# Mutating a minibinder against a bacterial SET domain methyltransferase

The target is a bacterial SET domain-containing protein-lysine N-methyltransferase.

Target sequence: MSKTSPYALKDSGLFVPSSPQEFFKTEVRTVDQGYFGVFAIEQIPQGAIIGIDGGTVVSSVEDVPPEKRYAVLITEGLFLAPNDYEHLENFWYLNHSCTANVARIGGLVFVAKKMITIGEQLTIDYAPLIAGVPQWTMDCLCKAPSCRGRISGEDWRDPKIADHLWHEWLPFIQKRILANRS

Starting minibinder: MEKFEKLYEELKKSNPNISDEDLEMFIKLVEGAYKDFFDEPPSEEEVEKLEKLEDKVNELLREFLEKEE

Predicted complex (target, then binder):
Amino acid sequence: MSKTSPYALKDSGLFVPSSPQEFFKTEVRTVDQGYFGVFAIEQIPQGAIIGIDGGTVVSSVEDVPPEKRYAVLITEGLFLAPNDYEHLENFWYLNHSCTANVARIGGLVFVAKKMITIGEQLTIDYAPLIAGVPQWTMDCLCKAPSCRGRISGEDWRDPKIADHLWHEWLPFIQKRILANRS
Amino acid sequence: MEKFEKLYEELKKSNPNISDEDLEMFIKLVEGAYKDFFDEPPSEEEVEKLEKLEDKVNELLREFLEKEE
């Protein structure tokens, strides 16, 4: 057995929790014709730590089967994947928005960028989650006036996107952005 | 800050075998990222400091993955 087990991570005492830790109550609801989203069922103040992500740590995109589109970057060369694709925890249902109200910091921590009221959808900008995965792309349907249209693992190379999301990039991506400007 | 003390306690409870030293290192990384997110952008020197903390965390995670193989 060469696969990383959630129980092995939990027993080792590593920094990555074996499962997501939720500090505010949320609910997964249908958003549009078979799509799901995460919704607040209590008020979440601006700046609140909403939760800590967790799951199975893998060391490269090649360690994740192509059909597993849920892997997210947590630092250079390390990704987080769901423990059980049949029973996804709520944070895996976070949808992208170019005007998101949630940010992920420190590779694993979800924070509220602004107050999130009961019934409001939690959304996150995917570009920092997939930075450095150059083949990863997605068409954005958020319809915001500032919508970028397309989200890519290369977005950090675009100066406008890099500046817009400056606070959300992992530190190693911030370093790459700064190096590209010199 | 009170939120980082609560975070520490929740993670210790959920992960009782984590060493205090490893958890403190993780909380410092999170706190640094949180302050940068809400206060002001980090300087090039501050980015390098956060990268070094991230590298140490990654080193521990990679050692864990190697043991599990």

All structures and outcomes here are predictions from a structural model, plausible but never measured.

## Phe4→Gln + Phe26→His + Leu65→Met

Does this mutant improve on the starting design? No, predicted binding falls sharply. Originally, binder Phe4 rests on target Ile49, Phe26 on target Phe15 and Leu108, and Leu65 on target Thr4. The mutant cannot be placed reliably, perhaps because polar side chains suit those greasy phenylalanine sites poorly.

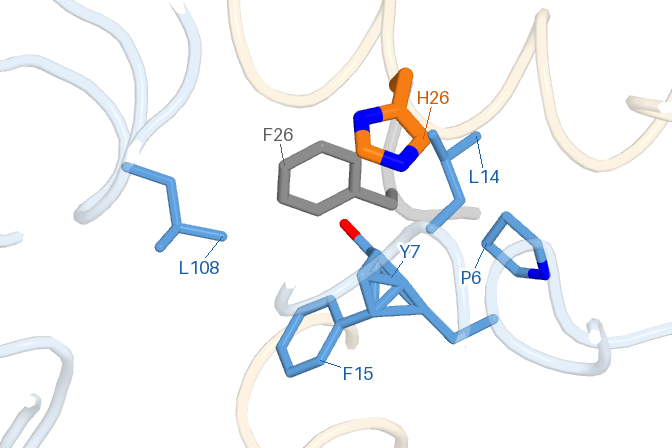
Phe26→His near target Leu14, Phe15 and Leu108, with the old side chain gray, the new one orange and target residues blue. Dashes in these pictures mark polar contacts in a single prediction; only those that persist from model to model count as bonds in the text.

## Tyr34→Lys + Glu69→Leu

Is affinity enhanced here? No, it is predicted to diminish, and the binding mode becomes uncertain. Binder Tyr34, in helix 2, hydrogen-bonds to the backbone of target Gly47 and covers Ile105 and Val111, a double job that lysine probably does badly. The binder's terminal Glu69 has no lasting contact to lose.

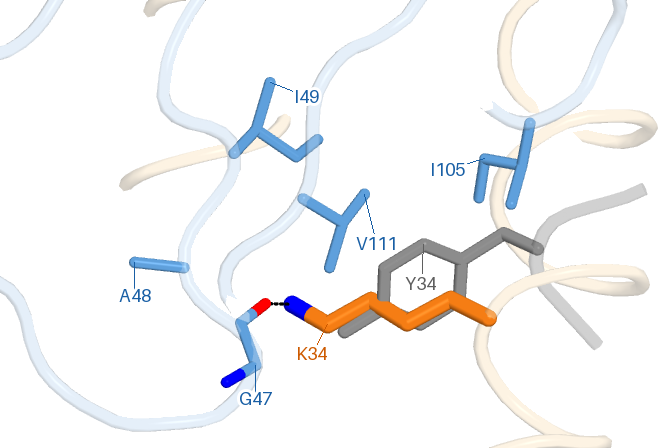
Tyr34→Lys near target Gly47, Ile105 and Val111.

## Leu29→Tyr + Asp36→Gly

Does this pair do anything to binding? Yes, it greatly strengthens predicted binding, and both mutations carry forward into the best design so far.

In binder helix 2, Leu29 only grazes target Gly106, whereas tyrosine lies against both Gly106 and Pro171. Aromatic rings pack well on proline, which may explain the gain. Binder Gly36 gives up Asp36's backbone hydrogen bond to target His167, though, and helix 1 contacts rearrange, so neither mutation can take sole credit.

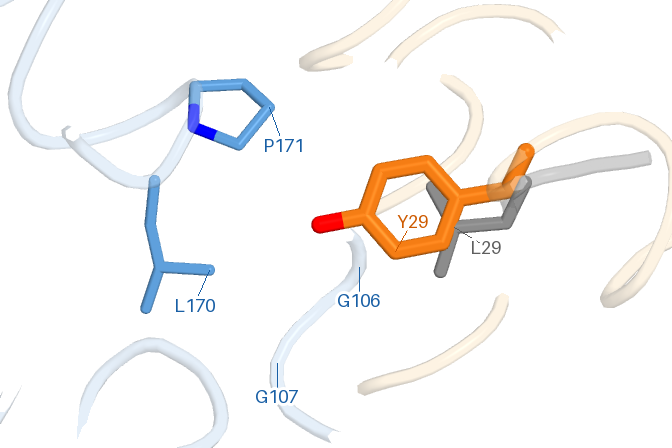
Leu29→Tyr near target Gly106 and Pro171.

## Lys3→Trp + Asn58→Val

Is binding preserved in this mutant? No, the model has it weaker than the best design so far. In binder helix 1, Trp3 extends Lys3's contact with target Ile49 to Phe23, Phe24 and Ala48. In helix 3, Val58 still touches target Thr75 but cannot make Asn58's hydrogen bonds to Thr75 and the Glu76 backbone. That loss may outweigh the extra packing.

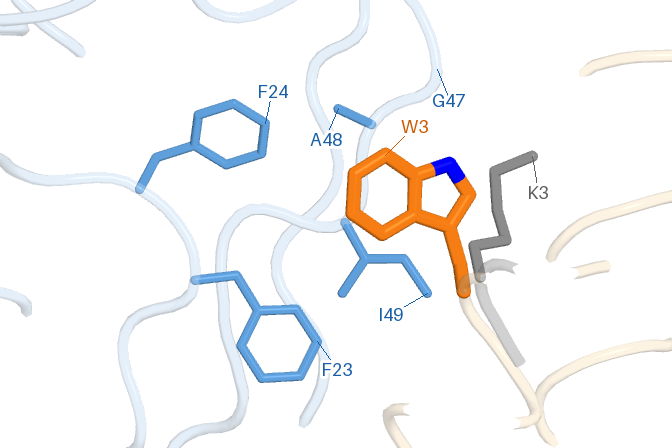
Lys3→Trp near target Phe23, Phe24, Ala48 and Ile49.

## Phe38→Tyr + Glu68→Ile

Would this mutant lose its grip? Yes, its predicted grip loosens greatly, leaving no dependable pose. Binder Phe38 nestles against target Gly47, Val111 and Lys113, where an added hydroxyl may not fit. Binder Glu68 only brushes target Lys10, though its replacement could also contribute.

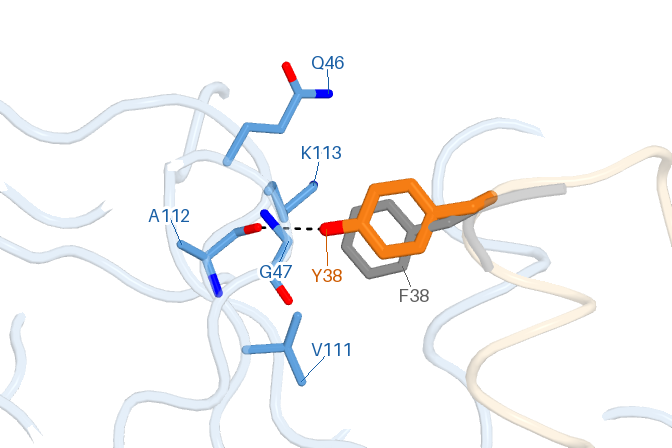
Phe38→Tyr near target Gly47, Val111 and Lys113.

## Val47→Gln + Arg62→Ile

Does this mutant bind better than the best design so far? No, predicted binding is on a par, and it is set aside. Binder Gln47 trades valine's packing on target Trp166, Gln174, Lys175 and Leu178 for a hydrogen bond to Gln174. Binder Ile62 lacks arginine's bond to the target Glu76 backbone and hardly reaches Leu78. These helix 3 positions seem forgiving.

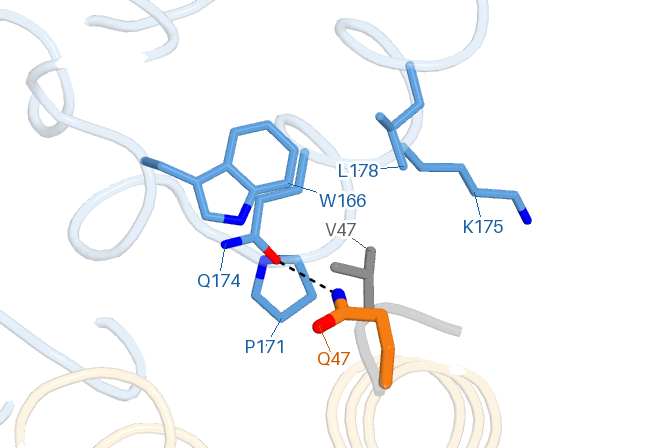
Val47→Gln near target Trp166, Gln174, Lys175 and Leu178.

## Asn58→Ala + Leu60→Phe

Does this variant show enhanced affinity? No, computed affinity drops. Binder Phe60 keeps leucine's contact with target Phe15 and adds Leu14, but binder Ala58 is too short and nonpolar to bond with target Thr75 or Glu76. As with valine, losing the amide at 58 is a plausible cost.

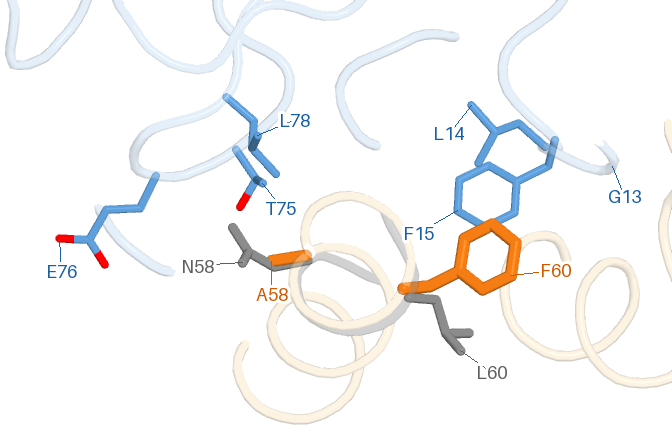
Leu60→Phe + Asn58→Ala near target Leu14, Phe15, Thr75 and Glu76.

## Phe4→Tyr + Phe37→Tyr

Do these added hydroxyls affect binding? Yes, they are predicted to weaken it severely. Both binder rings keep their partners: target Ile49 for position 4, and Ala103, Lys113, His167 and Glu168 for position 37. Elsewhere, binder Pro42 and Asn58 lose hydrogen bonds to target Trp166 and Thr75, respectively. The local contacts do not explain so large a drop.

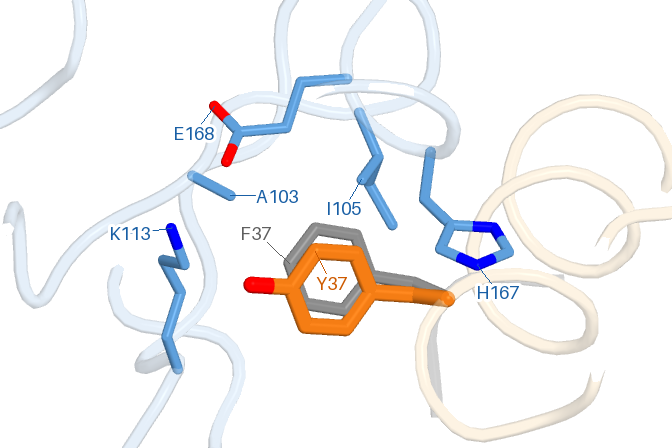
Phe37→Tyr near target Ala103, Lys113, His167 and Glu168.

## Tyr34→Val + Phe37→Trp

Does binding survive this pair? It is much reduced in the model. Binder Val34 retains only target Val111, losing Ile105 and the bond to Gly47. Binder Trp37 gains target Ile105 and Val111 but leaves Glu168, while neighboring Phe38 slips off Val111. The larger ring apparently cannot make up for the missing tyrosine, and may itself crowd the site.

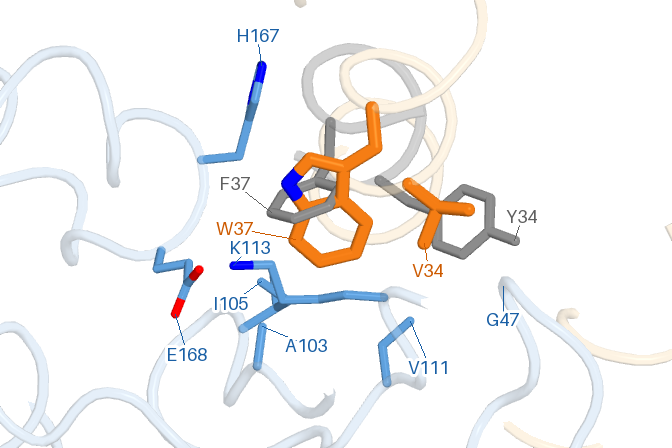
Phe37→Trp + Tyr34→Val near target Gly47, Ile105, Val111 and His167, with the old binder overlaid on the new pose.

## Lys6→Tyr + Leu11→Phe + Met25→Ser

Would these mutations loosen the binder's hold? Yes, the predicted hold is weaker. In binder helix 1, Tyr6 meets target Phe23 as lysine did, and Phe11 keeps target Ile52 while swapping Pro17 for Leu108. In helix 2, Ser25 abandons methionine's contact with target Phe15, and uncovering that ring may be costly.

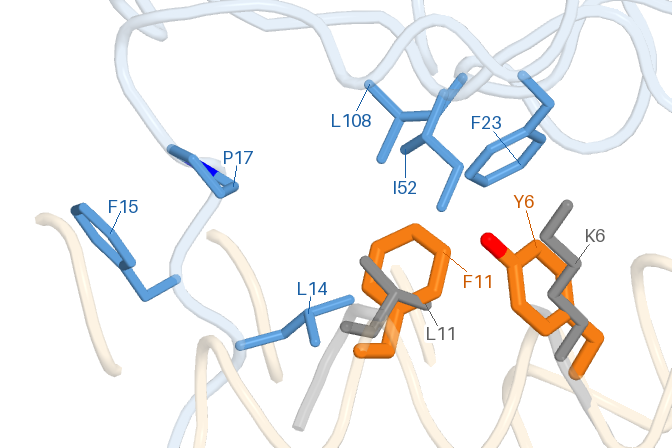
Leu11→Phe + Lys6→Tyr near target Pro17, Phe23, Ile52 and Leu108.

## Glu54→Ile + Leu60→Ile

Is binding improved over the best design so far? No, predicted binding declines steeply, and the binder shifts position. Binder Glu54 lies against target Pro171 and Phe172 and hydrogen-bonds to the Phe172 backbone; isoleucine keeps only Pro171. Binder Ile60 loses touch with target Phe15. Helix 3 thus seems to lose support on separate target patches.

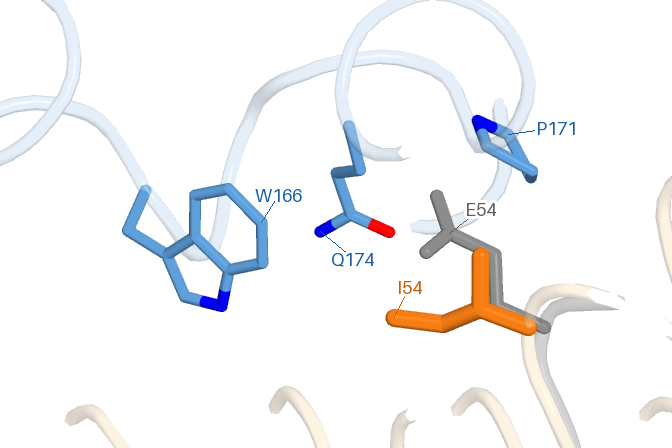
Glu54→Ile near target Trp166, Pro171 and Gln174, with the old binder overlaid on the new pose.

## Ile18→Val + Tyr29→Glu + Val57→Ala

Does this mutant gain affinity? No, expected affinity is far lower, and the pose moves. Binder loop residue Val18 keeps target Phe15 but loses Leu14, binder Ala57 falls short of Phe15, and binder Glu29 leaves target Pro171 and scarcely meets Gly106. Each mutation removes nonpolar surface, so the damage may be shared.

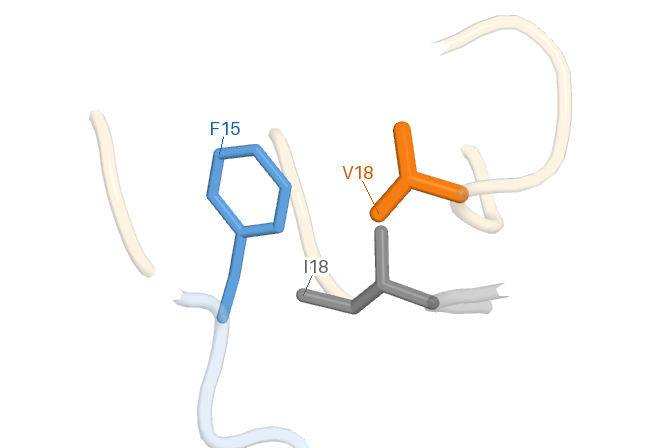
Ile18→Val near target Phe15, with the old binder overlaid on the new pose.

## Leu7→Glu + Phe37→Leu

Does this pair change binding at all? Not really: it is neutral in the prediction and is not kept. At binder position 7, the contacts move from target Ile52 and Val109 to Phe23 and Ile49. Binder Leu37 keeps target Ala103 and His167 and trades Lys113 and Glu168 for Val111. A smaller hydrophobic side chain appears adequate at 37.

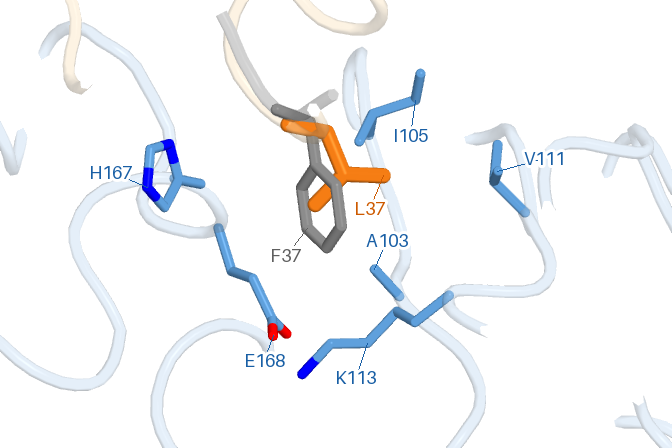
Phe37→Leu near target Ala103, Val111 and His167.

## Lys3→Gln + Asn58→Gln + Glu69→Asn

Is binding preserved here? It is preserved and improved in the model, making this the best design so far, with all three mutations carried forward.

Binder Gln3 still leans on target Ile49 and adds hydrogen bonds to the Gly47 and Ile49 backbone. Binder Gln58 drops the bond to target Thr75 but keeps that packing and the Glu76 backbone bond, and reaches Leu78. Binder Asn69 bonds to target Ser2, where glutamate had no steady partner. Amides both donate and accept hydrogen bonds, which probably suits these sites, although the individual contributions are unresolved.

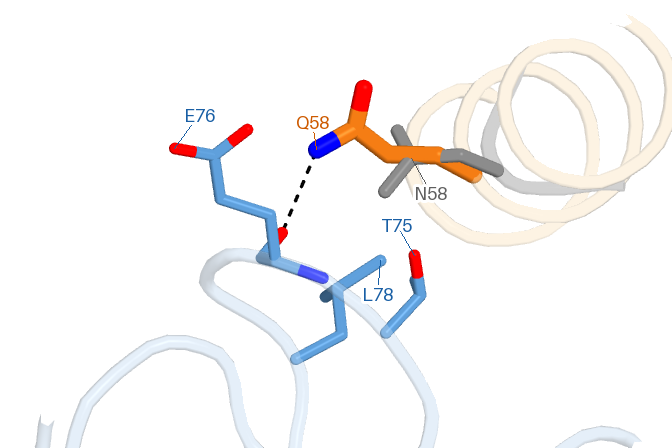
Asn58→Gln near target Thr75, Glu76 and Leu78.

## Leu60→Tyr + Leu61→Met

Would this mutant lose grip on the target? Yes, its modelled grip loosens. Binder Tyr60 keeps target Phe15, adds Gly13 and Leu14, and bonds to the Gly13 backbone. Binder Met61 touches target Leu14, Ile74 and Leu78, just as leucine does. These contacts leave the decline unexplained.

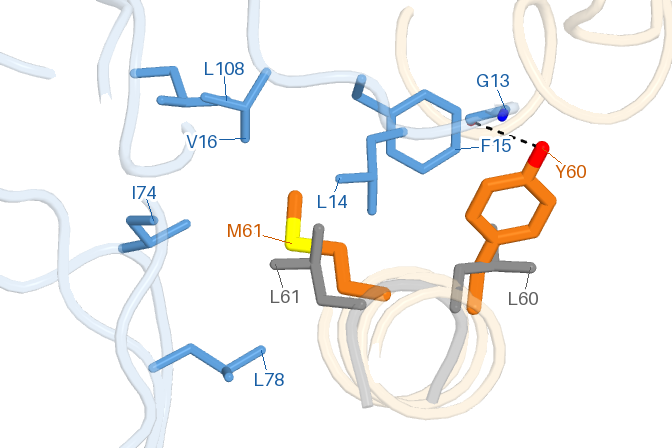
Leu61→Met + Leu60→Tyr near target Gly13, Leu14, Phe15, Ile74 and Leu78.

## Ser14→Ala + Asn15→Ser + Lys49→Glu

Does this mutant bind better than the best design so far? No, predicted binding is far weaker. Binder Ala14 gains packing on target Pro17 and Gln21, but Ser15, in the following loop, loses asparagine's bond to the target Leu14 backbone. Binder position 49 has no steady contact either way. Farther off, binder Pro41 and Pro42 release target His167 and Trp166, so both binder loops may suffer.

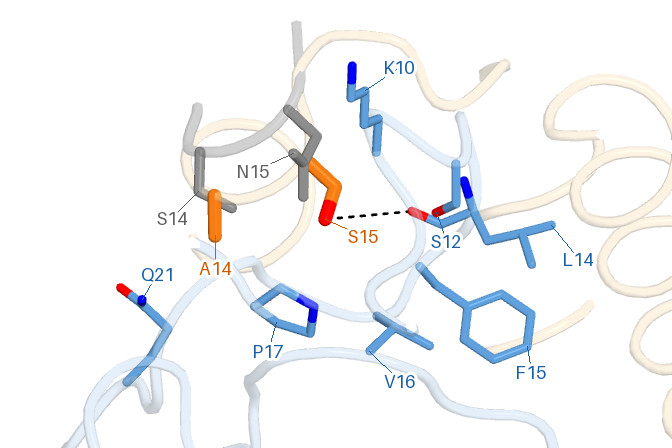
Asn15→Ser + Ser14→Ala near target Leu14, Pro17 and Gln21.

## Asp55→Glu + Glu63→Asp

Do these swaps enhance affinity? No, computed affinity is comparable, and they are not kept. Both preserve charge at binder helix 3 positions with no persistent target contact before or after, which probably explains the indifference.

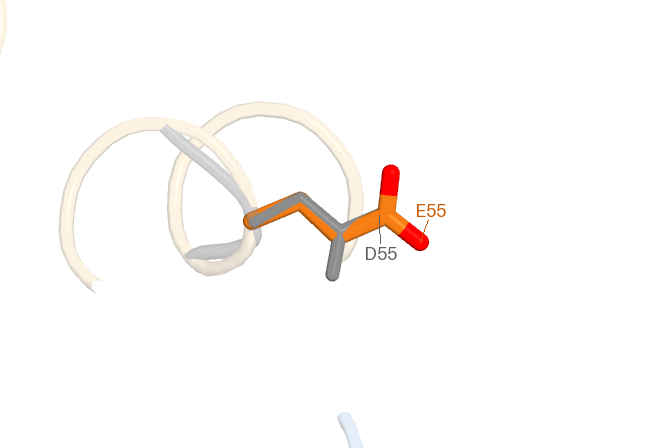
Asp55→Glu, with no target residue close enough to be drawn.

## The final design

The best design overall carries Lys3→Gln + Leu29→Tyr + Asp36→Gly + Asn58→Gln + Glu69→Asn. It is predicted to bind far better than the start, with a confidently modelled interface.

Final sequence: MEQFEKLYEELKKSNPNISDEDLEMFIKYVEGAYKGFFDEPPSEEEVEKLEKLEDKVQELLREFLEKEN

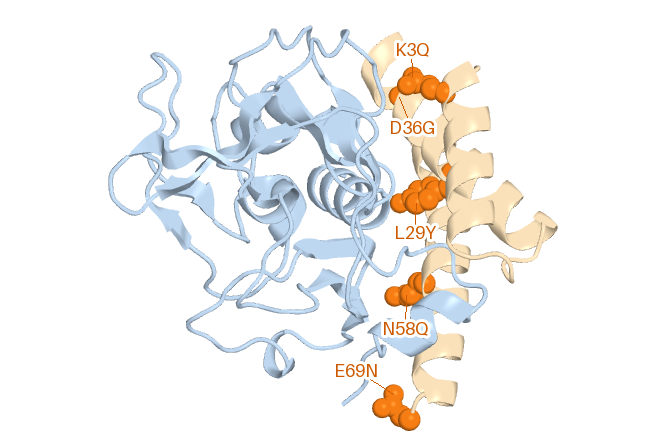
The final complex, with the target pale blue, the binder pale orange and side chains that differ from the start as orange spheres.

## What this target wants from a binder

Every mutant combines mutations, so single-position preferences are inferences. The predictions favor hydrophobic cover for target Leu14 and Phe15, supplied by binder Ile18, Met25, Phe26, Val57, Leu60 and Leu61, and for target Ile49, supplied by binder Phe4. In helix 2, they favor binder Tyr29 against target Pro171, Tyr34 and Phe38 against target Gly47 and Val111, and phenylalanine or leucine at 37 beside target His167.

They also favor polar groups that reach the target's backbone: binder Gln3 to target Gly47 and Ile49, Asn15 to Leu14, Glu54 to Phe172, and Gln58 to Glu76. Binder positions 7, 47, 55, 62 and 63 look more tolerant.

The predictions argue against stripping those hydrogen bonds, shrinking the side chains around target Phe15, or making the binder's phenylalanines more polar. Extra bulk is no safe bet either: mutants with Trp3, Trp37, Phe60 or Tyr60 in the binder gain contacts there, yet all are predicted to bind more weakly.